The target was a DUF4488 domain-containing protein from Bacteroidales.

Target sequence: MMKKFLMLFAFILGATTISAQSVKKADLVGTWQLCNMIDGMLDSSPEIKRAPYLKVFSPGGALTNLMISKEGDVFLTMEGTYEKKSDSSYVEHIKKLLVSSAMDGVDNLMKYEFLNENLMVITFQIVDENGEKMNCQEVWERVSMPSRK

Starting nanobody, numbered sequentially along the chain: EVQLVESGGGLVQAGDSLRLSCTASGRGLGLRPIAWFRQAPGKEREFVSVIAWHSDDTDYADSVRGRFSISADSAKNTVYLQMNSLKPEDTAVYYCAVHLLLSSTGYRNPRMYSHWGQGTQVTVSS

A model of the two together, with the target as the first chain:
């Protein structure tokens, strides 16, 4: 009697867990806006702060970055491609970078994690002035088309 | 290549104001954020303020918020730090530096910056 009751309880918990596993996978493809800039950790601010930087992953593998100036001008800051390597990584292939032509033709390994379908954390490495590597993290929010009415 | 020169430091009394200037040269400077850091004797460099001068995005350390104001004059390639209501604890060498990225990611971390100026001394006597 007691063992049957415990088995029924475990089965109910298992069913709940299975239902939670049906959440759709998110996709890199789309337009993303930079938000929450942090010192290697997620910003603990209660408010999401959007920055005027966009990242566009195209279905065909093109990757472009854009900036919006305070005057409202929009311009390209990076052109290149991306290649998904796993469910948590892609390589960005820089064709042209606005701030430095020394980065033209450079490949960067990017790690990513979706917090939900519309929010992702990208982790990448930079080299400081002493030649030492450190991780940087950025939070990006998906740009979506508003519903038609 | 970017080169930064700080100016405007000096000896003042508590409650006084100073204006620091950071004049920059080089091709890529105008898009990357510029920050002020300071270093008191025996302490590590600490963040003071940052500006992304093409977007006017700014931030401040809590210790200076409301007293210091950062601004930019893109025509002069110069970033200013207006320091009001100075206190003895503001005594430090003030440095400007260029962010490694086009965005302001990690802007409080001095390791995110390069092309540090030589610094300008600010001394606030009681």

All structures and binding effects described here were computed, not measured.

The first step was p.Ser114Gly in the binder's CDR3, where the serine only grazed target Glu129. Introduced into this binder, the mutation was predicted to be about neutral for binding, and the starting design remained the running best. Glycine kept the same faint contact, while binder Tyr107 and Arg108 settled against target Ile38. The serine side chain probably contributed little.

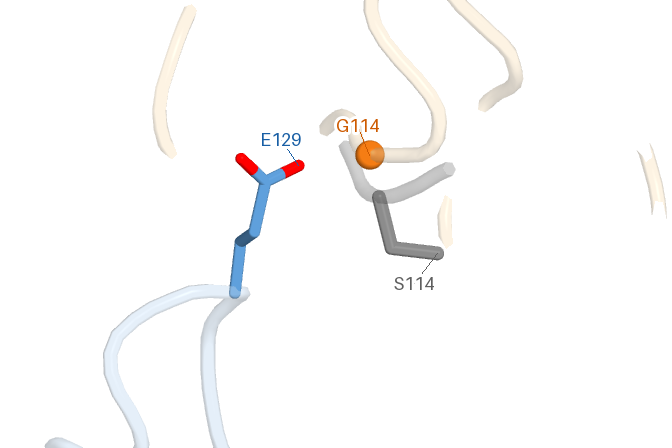
Close-up of p.Ser114Gly near target Glu129, with the old side chain in gray, the new one in orange and target residues in blue. Dashes in these pictures mark polar contacts in a single prediction; the discussion ignores those that don't recur across predictions.

Next, p.Tyr107Ala removed a CDR3 ring that only brushed target Asp39. In our computational screen, it was predicted to strengthen binding, and it joined the running best. Ala107 made no steady target contact, and binder Ser103 lost its hydrogen bond to target Glu138. These contacts did not explain the gain, though shedding a bulky, little-used ring may have helped the loop settle.

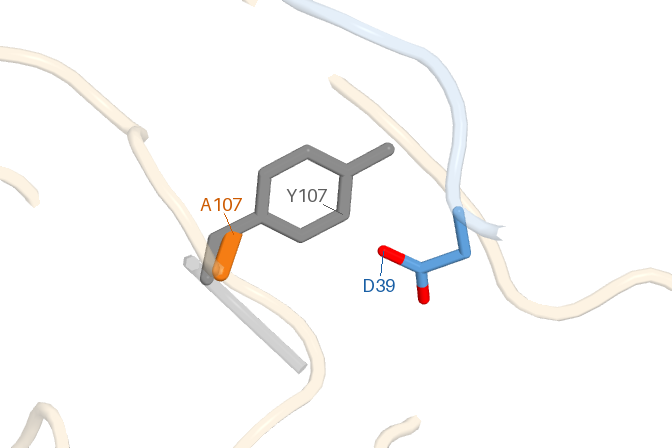
The p.Tyr107Ala site with target Asp39.

The pair p.Leu102Met/p.Ser103Tyr altered two CDR3 neighbors. Leu102 had rested against target Thr77 and Val99 and hydrogen-bonded through its backbone to target Tyr53, which binder Ser103 also touched. With these mutations, the binder's modelled hold loosened greatly, and they were dropped. Met102 added target Leu98 to its contacts but lost the backbone bond. Tyr103 lay against target Leu34, Tyr53 and Trp140 and hydrogen-bonded to Asn65. The new side chains may have displaced the loop, although neither could be blamed alone.

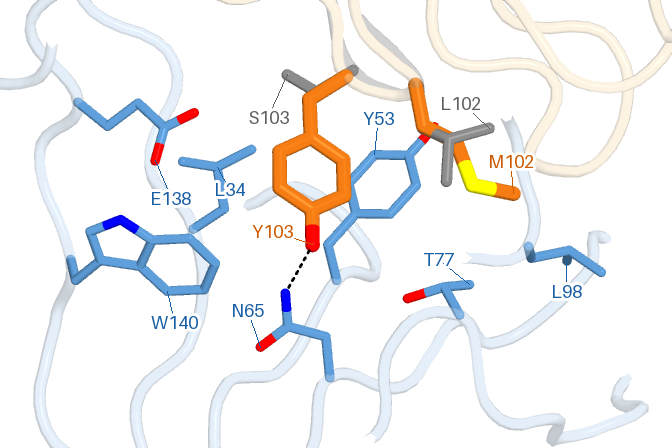
The p.Leu102Met/p.Ser103Tyr pair among target Leu34, Tyr53, Asn65, Thr77, Leu98 and Trp140.

In p.Leu102Val/p.Tyr113Thr, the same leucine was shortened, along with a CDR3 tyrosine that skimmed target Glu129. Swapping in both gave a far weaker predicted binder than the running best. Val102 kept the backbone bond and touched target Tyr53 and Val99, but no longer Thr77. In CDR2, His54 gained contact with target Ser69, while Asp56 lost its packing against target Lys70 and Asp57 its salt bridge to target Lys49. Leucine's reach may have helped seat the binder, but the second mutation left the cause uncertain.

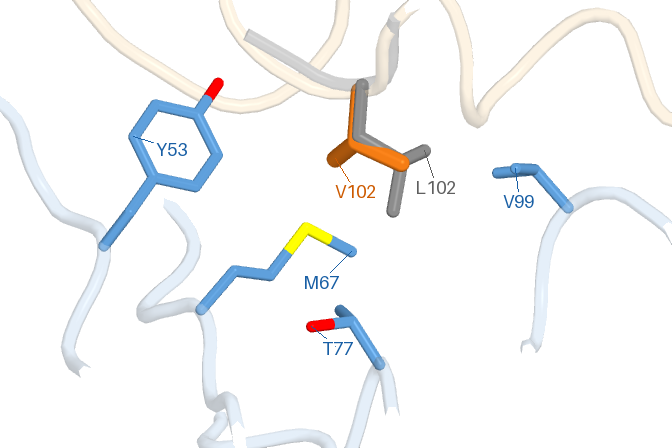
Close-up of p.Leu102Val with target Tyr53, Met67, Thr77 and Val99.

The mutation p.Asp57Tyr replaced the CDR2 aspartate that paired with target Lys49. Once introduced, it was a roughly neutral change for computed binding and was not carried forward. Tyr57 gave up the salt bridge and leaned on target Asn36. Either the charge pair was worth little, as is common near solvent, or the new contact made up for it.

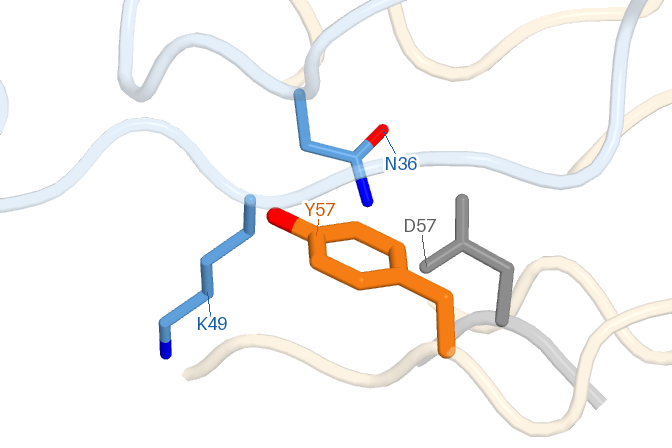
The p.Asp57Tyr site with target Asn36 and Lys49.

The next step, p.Ser103Val, changed only the CDR3 serine lying against target Tyr53. The screen predicted that it would weaken binding sharply, so serine stayed. Val103 touched target Leu34 as well as Tyr53, but the backbone bond from binder Leu102 to target Tyr53 disappeared, as did the salt bridge of binder Asp57. A small polar residue seemed to fit here, whereas branched, nonpolar valine probably pushed the neighboring backbone out of place.

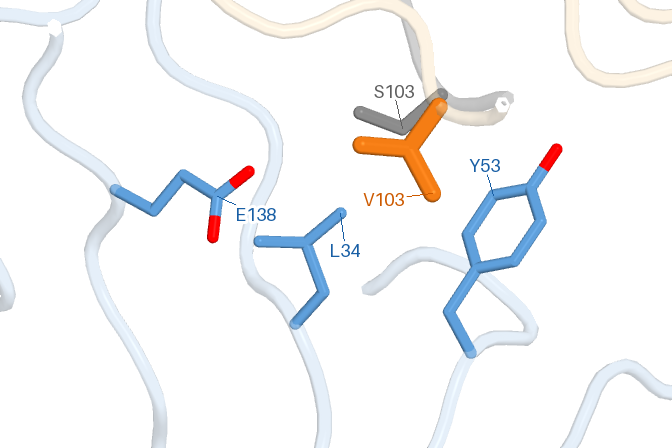
Close-up of p.Ser103Val with target Leu34, Tyr53 and Glu138.

Then came p.Leu31Ile/p.Thr105Pro. Leu31 in CDR1 had touched target Leu98, and Thr105 in CDR3 had sat against target Glu138 and hydrogen-bonded to it. With this pair, the predicted hold on the target became much looser, and neither was kept. Ile31 reached target Met67, Phe75 and Leu98, while Pro105 met target Cys136 in place of Glu138. Binder Asp57, Leu101 and Leu102 gained packing, but Ser103 came away from target Tyr53. Proline restricts the backbone and cannot donate a hydrogen bond, which may have hurt, though its effect was not isolated.

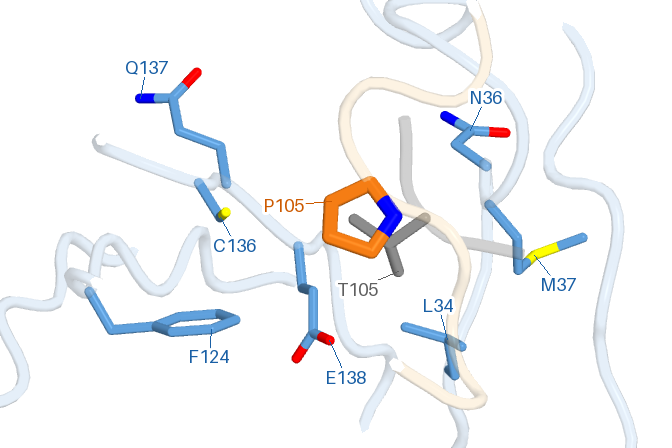
The p.Thr105Pro site with target Asn36, Met37, Cys136, Gln137 and Glu138.

Further along CDR3, p.Arg111Ile replaced an arginine that formed a salt bridge with target Asp128 and lay along target Met134. With isoleucine swapped in, the design ended up a much weaker binder in the model and was set aside. Ile111 still touched both residues but could not pair with the aspartate's negative charge. Packing alone apparently could not replace that attraction.

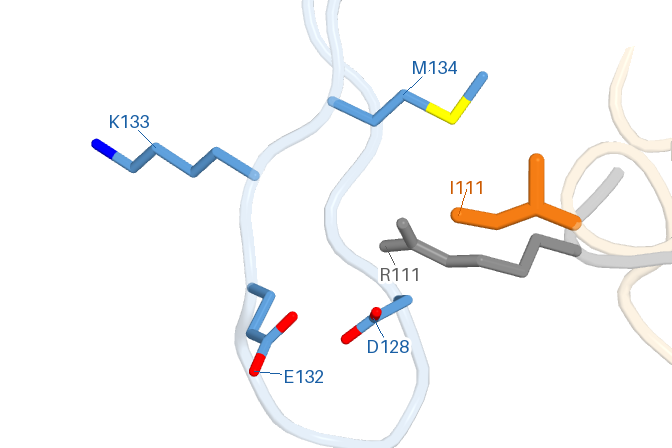
Close-up of p.Arg111Ile with target Asp128, Glu132, Lys133 and Met134.

The pair p.Thr105Arg/p.Arg111Met changed both the threonine bonded to target Glu138 and the arginine paired with target Asp128. Introduced together, they were a large setback for predicted binding and were discarded. The complex could not be modelled reliably, so no new contacts could be assigned. Crowding at binder position 105 and loss of charge at 111 were plausible but unconfirmed causes.

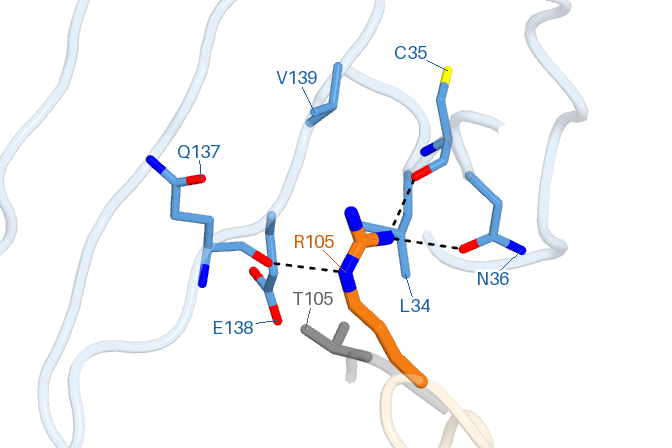
The p.Thr105Arg site with target Leu34, Cys35, Asn36, Gln137 and Glu138.

In p.Asp57Glu/p.Ser103His, the binder's partners for target Lys49 and Tyr53, respectively, both grew larger. In the screen, the pair was predicted to weaken binding, and the running best stood. Glu57 traded the salt bridge for a hydrogen bond to target Asn36 and contact with target Ala51 and Pro52. His103 touched target Leu34, Tyr53 and Glu138, hydrogen-bonding to the last. The earlier single mutations suggested that bulk at position 103 was the likelier problem, despite the added contacts.

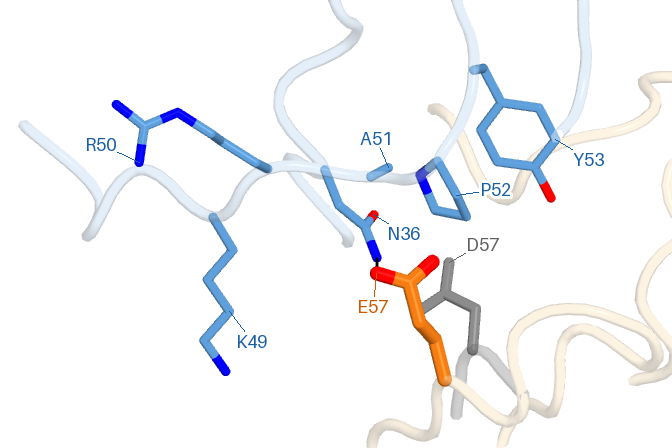
Close-up of p.Asp57Glu with target Asn36, Lys49, Ala51 and Pro52.

The mutation p.Thr105His put a ring in place of the threonine that engaged target Glu138. With it, the binder's computed grip loosened, so it was not retained. His105 left Glu138 for target Met37 and Gln137, hydrogen-bonding to the latter's backbone, and binder His54 gained contact with target Ser69. The ring may have been too large to sit comfortably here, even with a hydrogen-bond partner available.

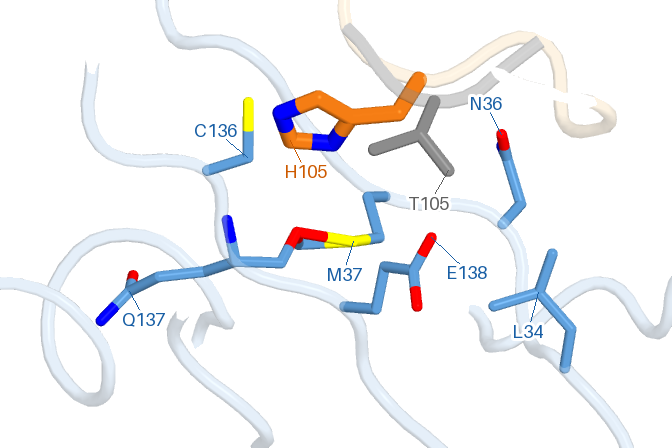
The p.Thr105His site with target Met37, Gln137 and Glu138.

Next, p.Leu101Ile/p.Thr105Val reshaped the CDR3 leucine resting on target Phe124 and exchanged the threonine's hydroxyl, beside target Glu138, for a methyl group. Swapping these in left a weaker predicted binder, which was passed over. Ile101 made only glancing contact with target Phe124, Ile126 and Glu138, and Val105 touched Glu138 without a hydrogen bond. Both mutations roughly preserved size, so altered branching at 101, lost polarity at 105 or both probably accounted for the decline.

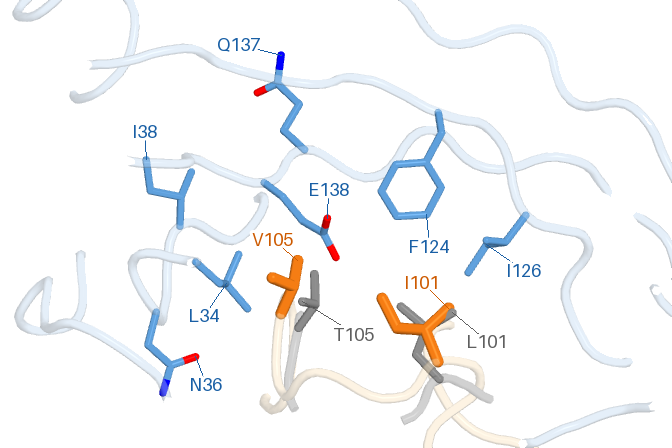
The p.Leu101Ile/p.Thr105Val pair with target Phe124, Ile126, Gln137 and Glu138.

The pair p.Leu31Ser/p.Asp57Gly trimmed the CDR1 leucine on target Leu98 and the CDR2 aspartate paired with target Lys49. Introduced into the running best, it was a setback for modelled binding and went no further. Ser31 scarcely reached Leu98 and Gly57 had no lasting target contact, although binder Arg108 came to rest on target Ile38. Since the salt bridge had been replaceable earlier, lost hydrophobic contact was a reasonable suspect, but glycine's flexibility could also have contributed.

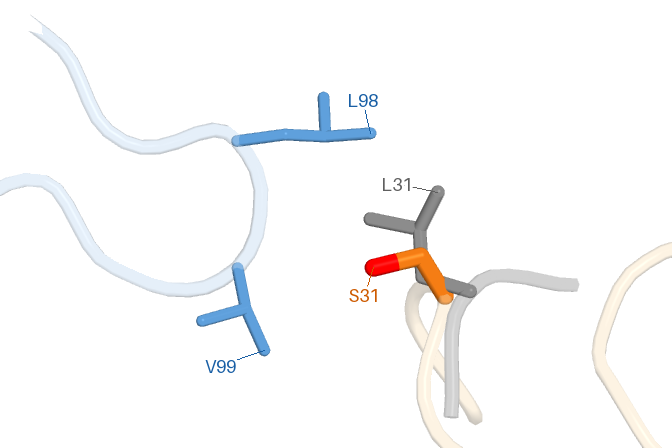
Close-up of p.Leu31Ser with target Leu98 and Val99.

In CDR2, p.Ser55Val replaced a serine lying against target Pro52. Our screen predicted that it would strengthen binding, and it was carried forward alongside Ala107. Val55 kept the proline contact and extended to target Tyr53 and Met67. Its methyl groups likely covered a hydrophobic patch that serine had left partly open. The same exchange had been costly at binder position 103, showing how much a mutation depends on its surroundings.

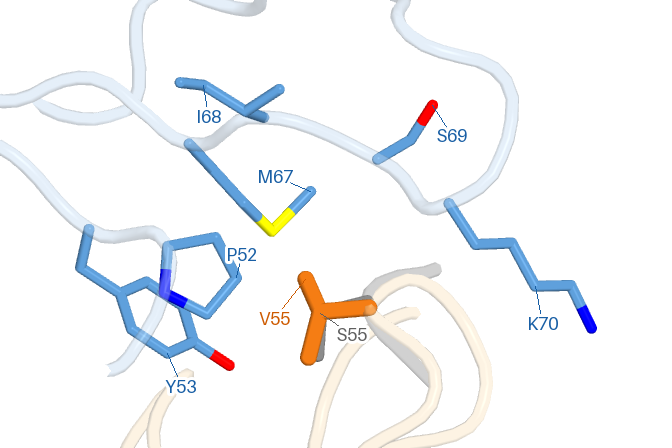
The p.Ser55Val site with target Pro52, Tyr53, Met67 and Lys70.

The following step, p.Arg32Tyr, changed a CDR1 arginine that leaned on target Val99. With tyrosine there, the binder's expected hold loosened, and arginine was kept. Tyr32 still touched Val99, so the contacts offered no explanation for the loss.

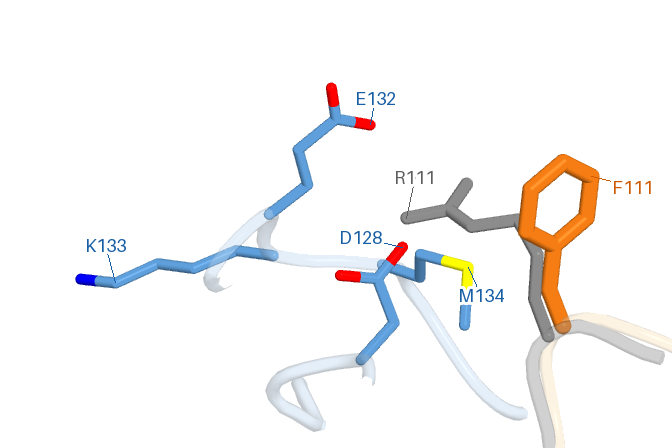
Close-up of p.Arg32Tyr with target Val99.

The mutation p.Arg111Phe placed an aromatic ring where the CDR3 arginine met target Asp128 and Met134. With it swapped in, the design was computed to be a weaker binder, and the running best was unchanged. Phe111 stayed against Met134, but the salt bridge was gone, as was the hydrogen bond from binder framework Trp116 to target Glu129. Like isoleucine, phenylalanine appeared to supply only the nonpolar part of arginine's role.

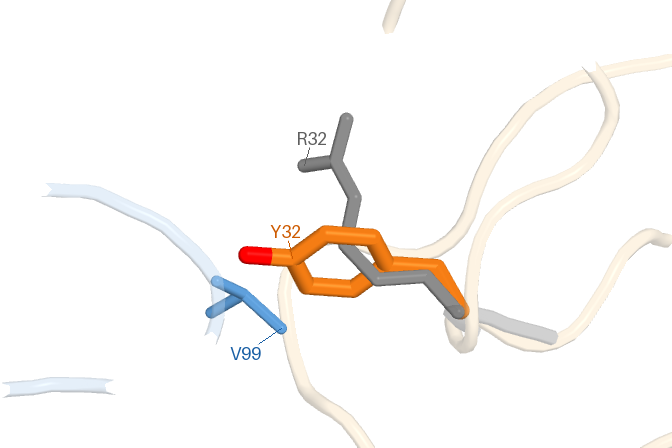
The p.Arg111Phe site with target Asp128, Glu132, Lys133 and Met134.

In p.Thr105Asn/p.Tyr113His, the CDR3 threonine bonded to target Glu138 changed together with the tyrosine that skimmed target Glu129. Introduced into this binder, the pair was an improvement for predicted binding, and both entered the running best. Asn105 left Glu138 and hydrogen-bonded to the backbones of target Met37 and Gln137, while its own backbone bonded to target Asn36. His113 remained marginal at Glu129. Elsewhere, binder Phe47 and Asp59 closed on target Ile38, and binder Ser103 gained a hydrogen bond to Asn36. A compact amide may have linked these target segments where histidine had been too bulky, but neither mutation was tested alone, so the credit belonged to the pair.

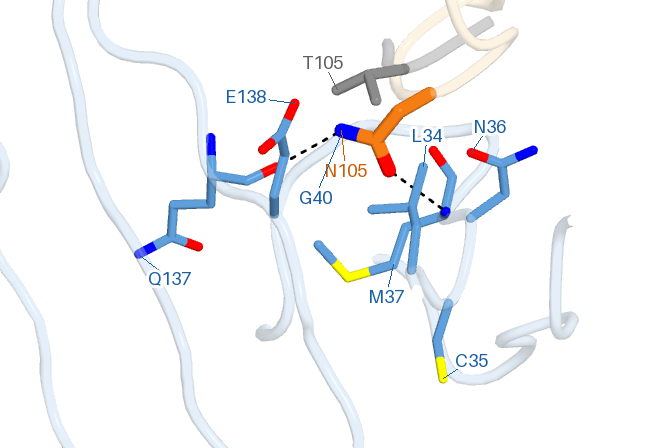
Close-up of p.Thr105Asn with target Asn36, Met37, Gln137 and Glu138.

The mutation p.Ala107Glu changed the CDR3 alanine, whose backbone by now hydrogen-bonded to that of target Ile38. With glutamate, the modelled hold on the target loosened greatly, and alanine stayed. Glu107 found no stable contact, binder Phe47 and Asp59 came away from Ile38, and binder Ser103 lost its bond to target Asn36. A larger side chain probably hindered the close approach of the backbones, and repulsion from target Asp39 may have added to the cost.

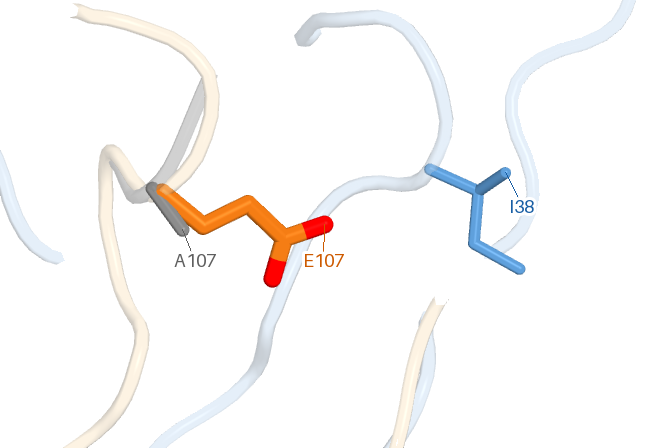
The p.Ala107Glu site with target Ile38.

The best design overall carried p.Ser55Val/p.Thr105Asn/p.Tyr107Ala/p.Tyr113His. It was predicted to bind far better than the starting nanobody, and its interface was modelled with confidence.

Final sequence: EVQLVESGGGLVQAGDSLRLSCTASGRGLGLRPIAWFRQAPGKEREFVSVIAWHVDDTDYADSVRGRFSISADSAKNTVYLQMNSLKPEDTAVYYCAVHLLLSSNGARNPRMHSHWGQGTQVTVSS

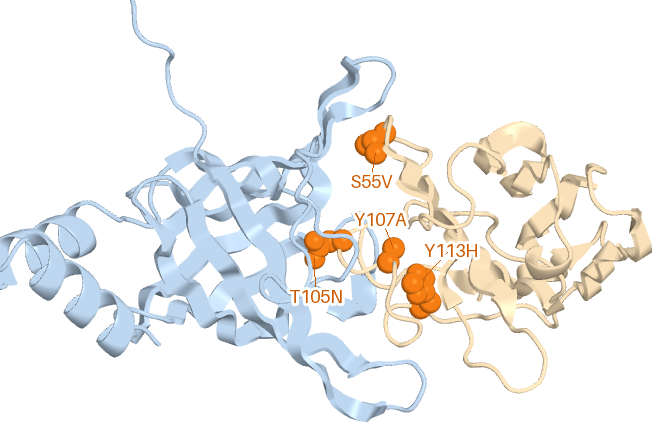
The whole final complex, with the target in pale blue, the binder in pale orange and the side chains that differ from the start as orange spheres.

Against this target, the predictions favored a CDR3 that combined hydrophobic packing with close backbone pairing. Binder Leu100, Leu101 and Met112 covered target Phe124, Ile126 and Met134, while binder Leu102 lay against target Tyr53, Met67 and Thr77. Binder residues 103 to 108 hydrogen-bonded along target Asn36 to Ile38, and this stretch did best with a small polar serine at 103, a compact asparagine at 105 (tested only with His113) and alanine at 107. Binder position 111 called for arginine's positive charge opposite target Asp128, whereas the salt bridge at 57 and the serine at 114 appeared replaceable.

Outside CDR3, the predictions favored a small hydrophobic residue at binder position 55, facing target Pro52, Tyr53 and Met67, and supported keeping binder Arg32 and, less certainly, Leu31. They argued against bulk at binder positions 103, 105 and 107 and against removing the charge at 111. On the evidence of paired mutations only, they also discouraged nonpolar residues at 105 and reshaping the leucines at 101 and 102.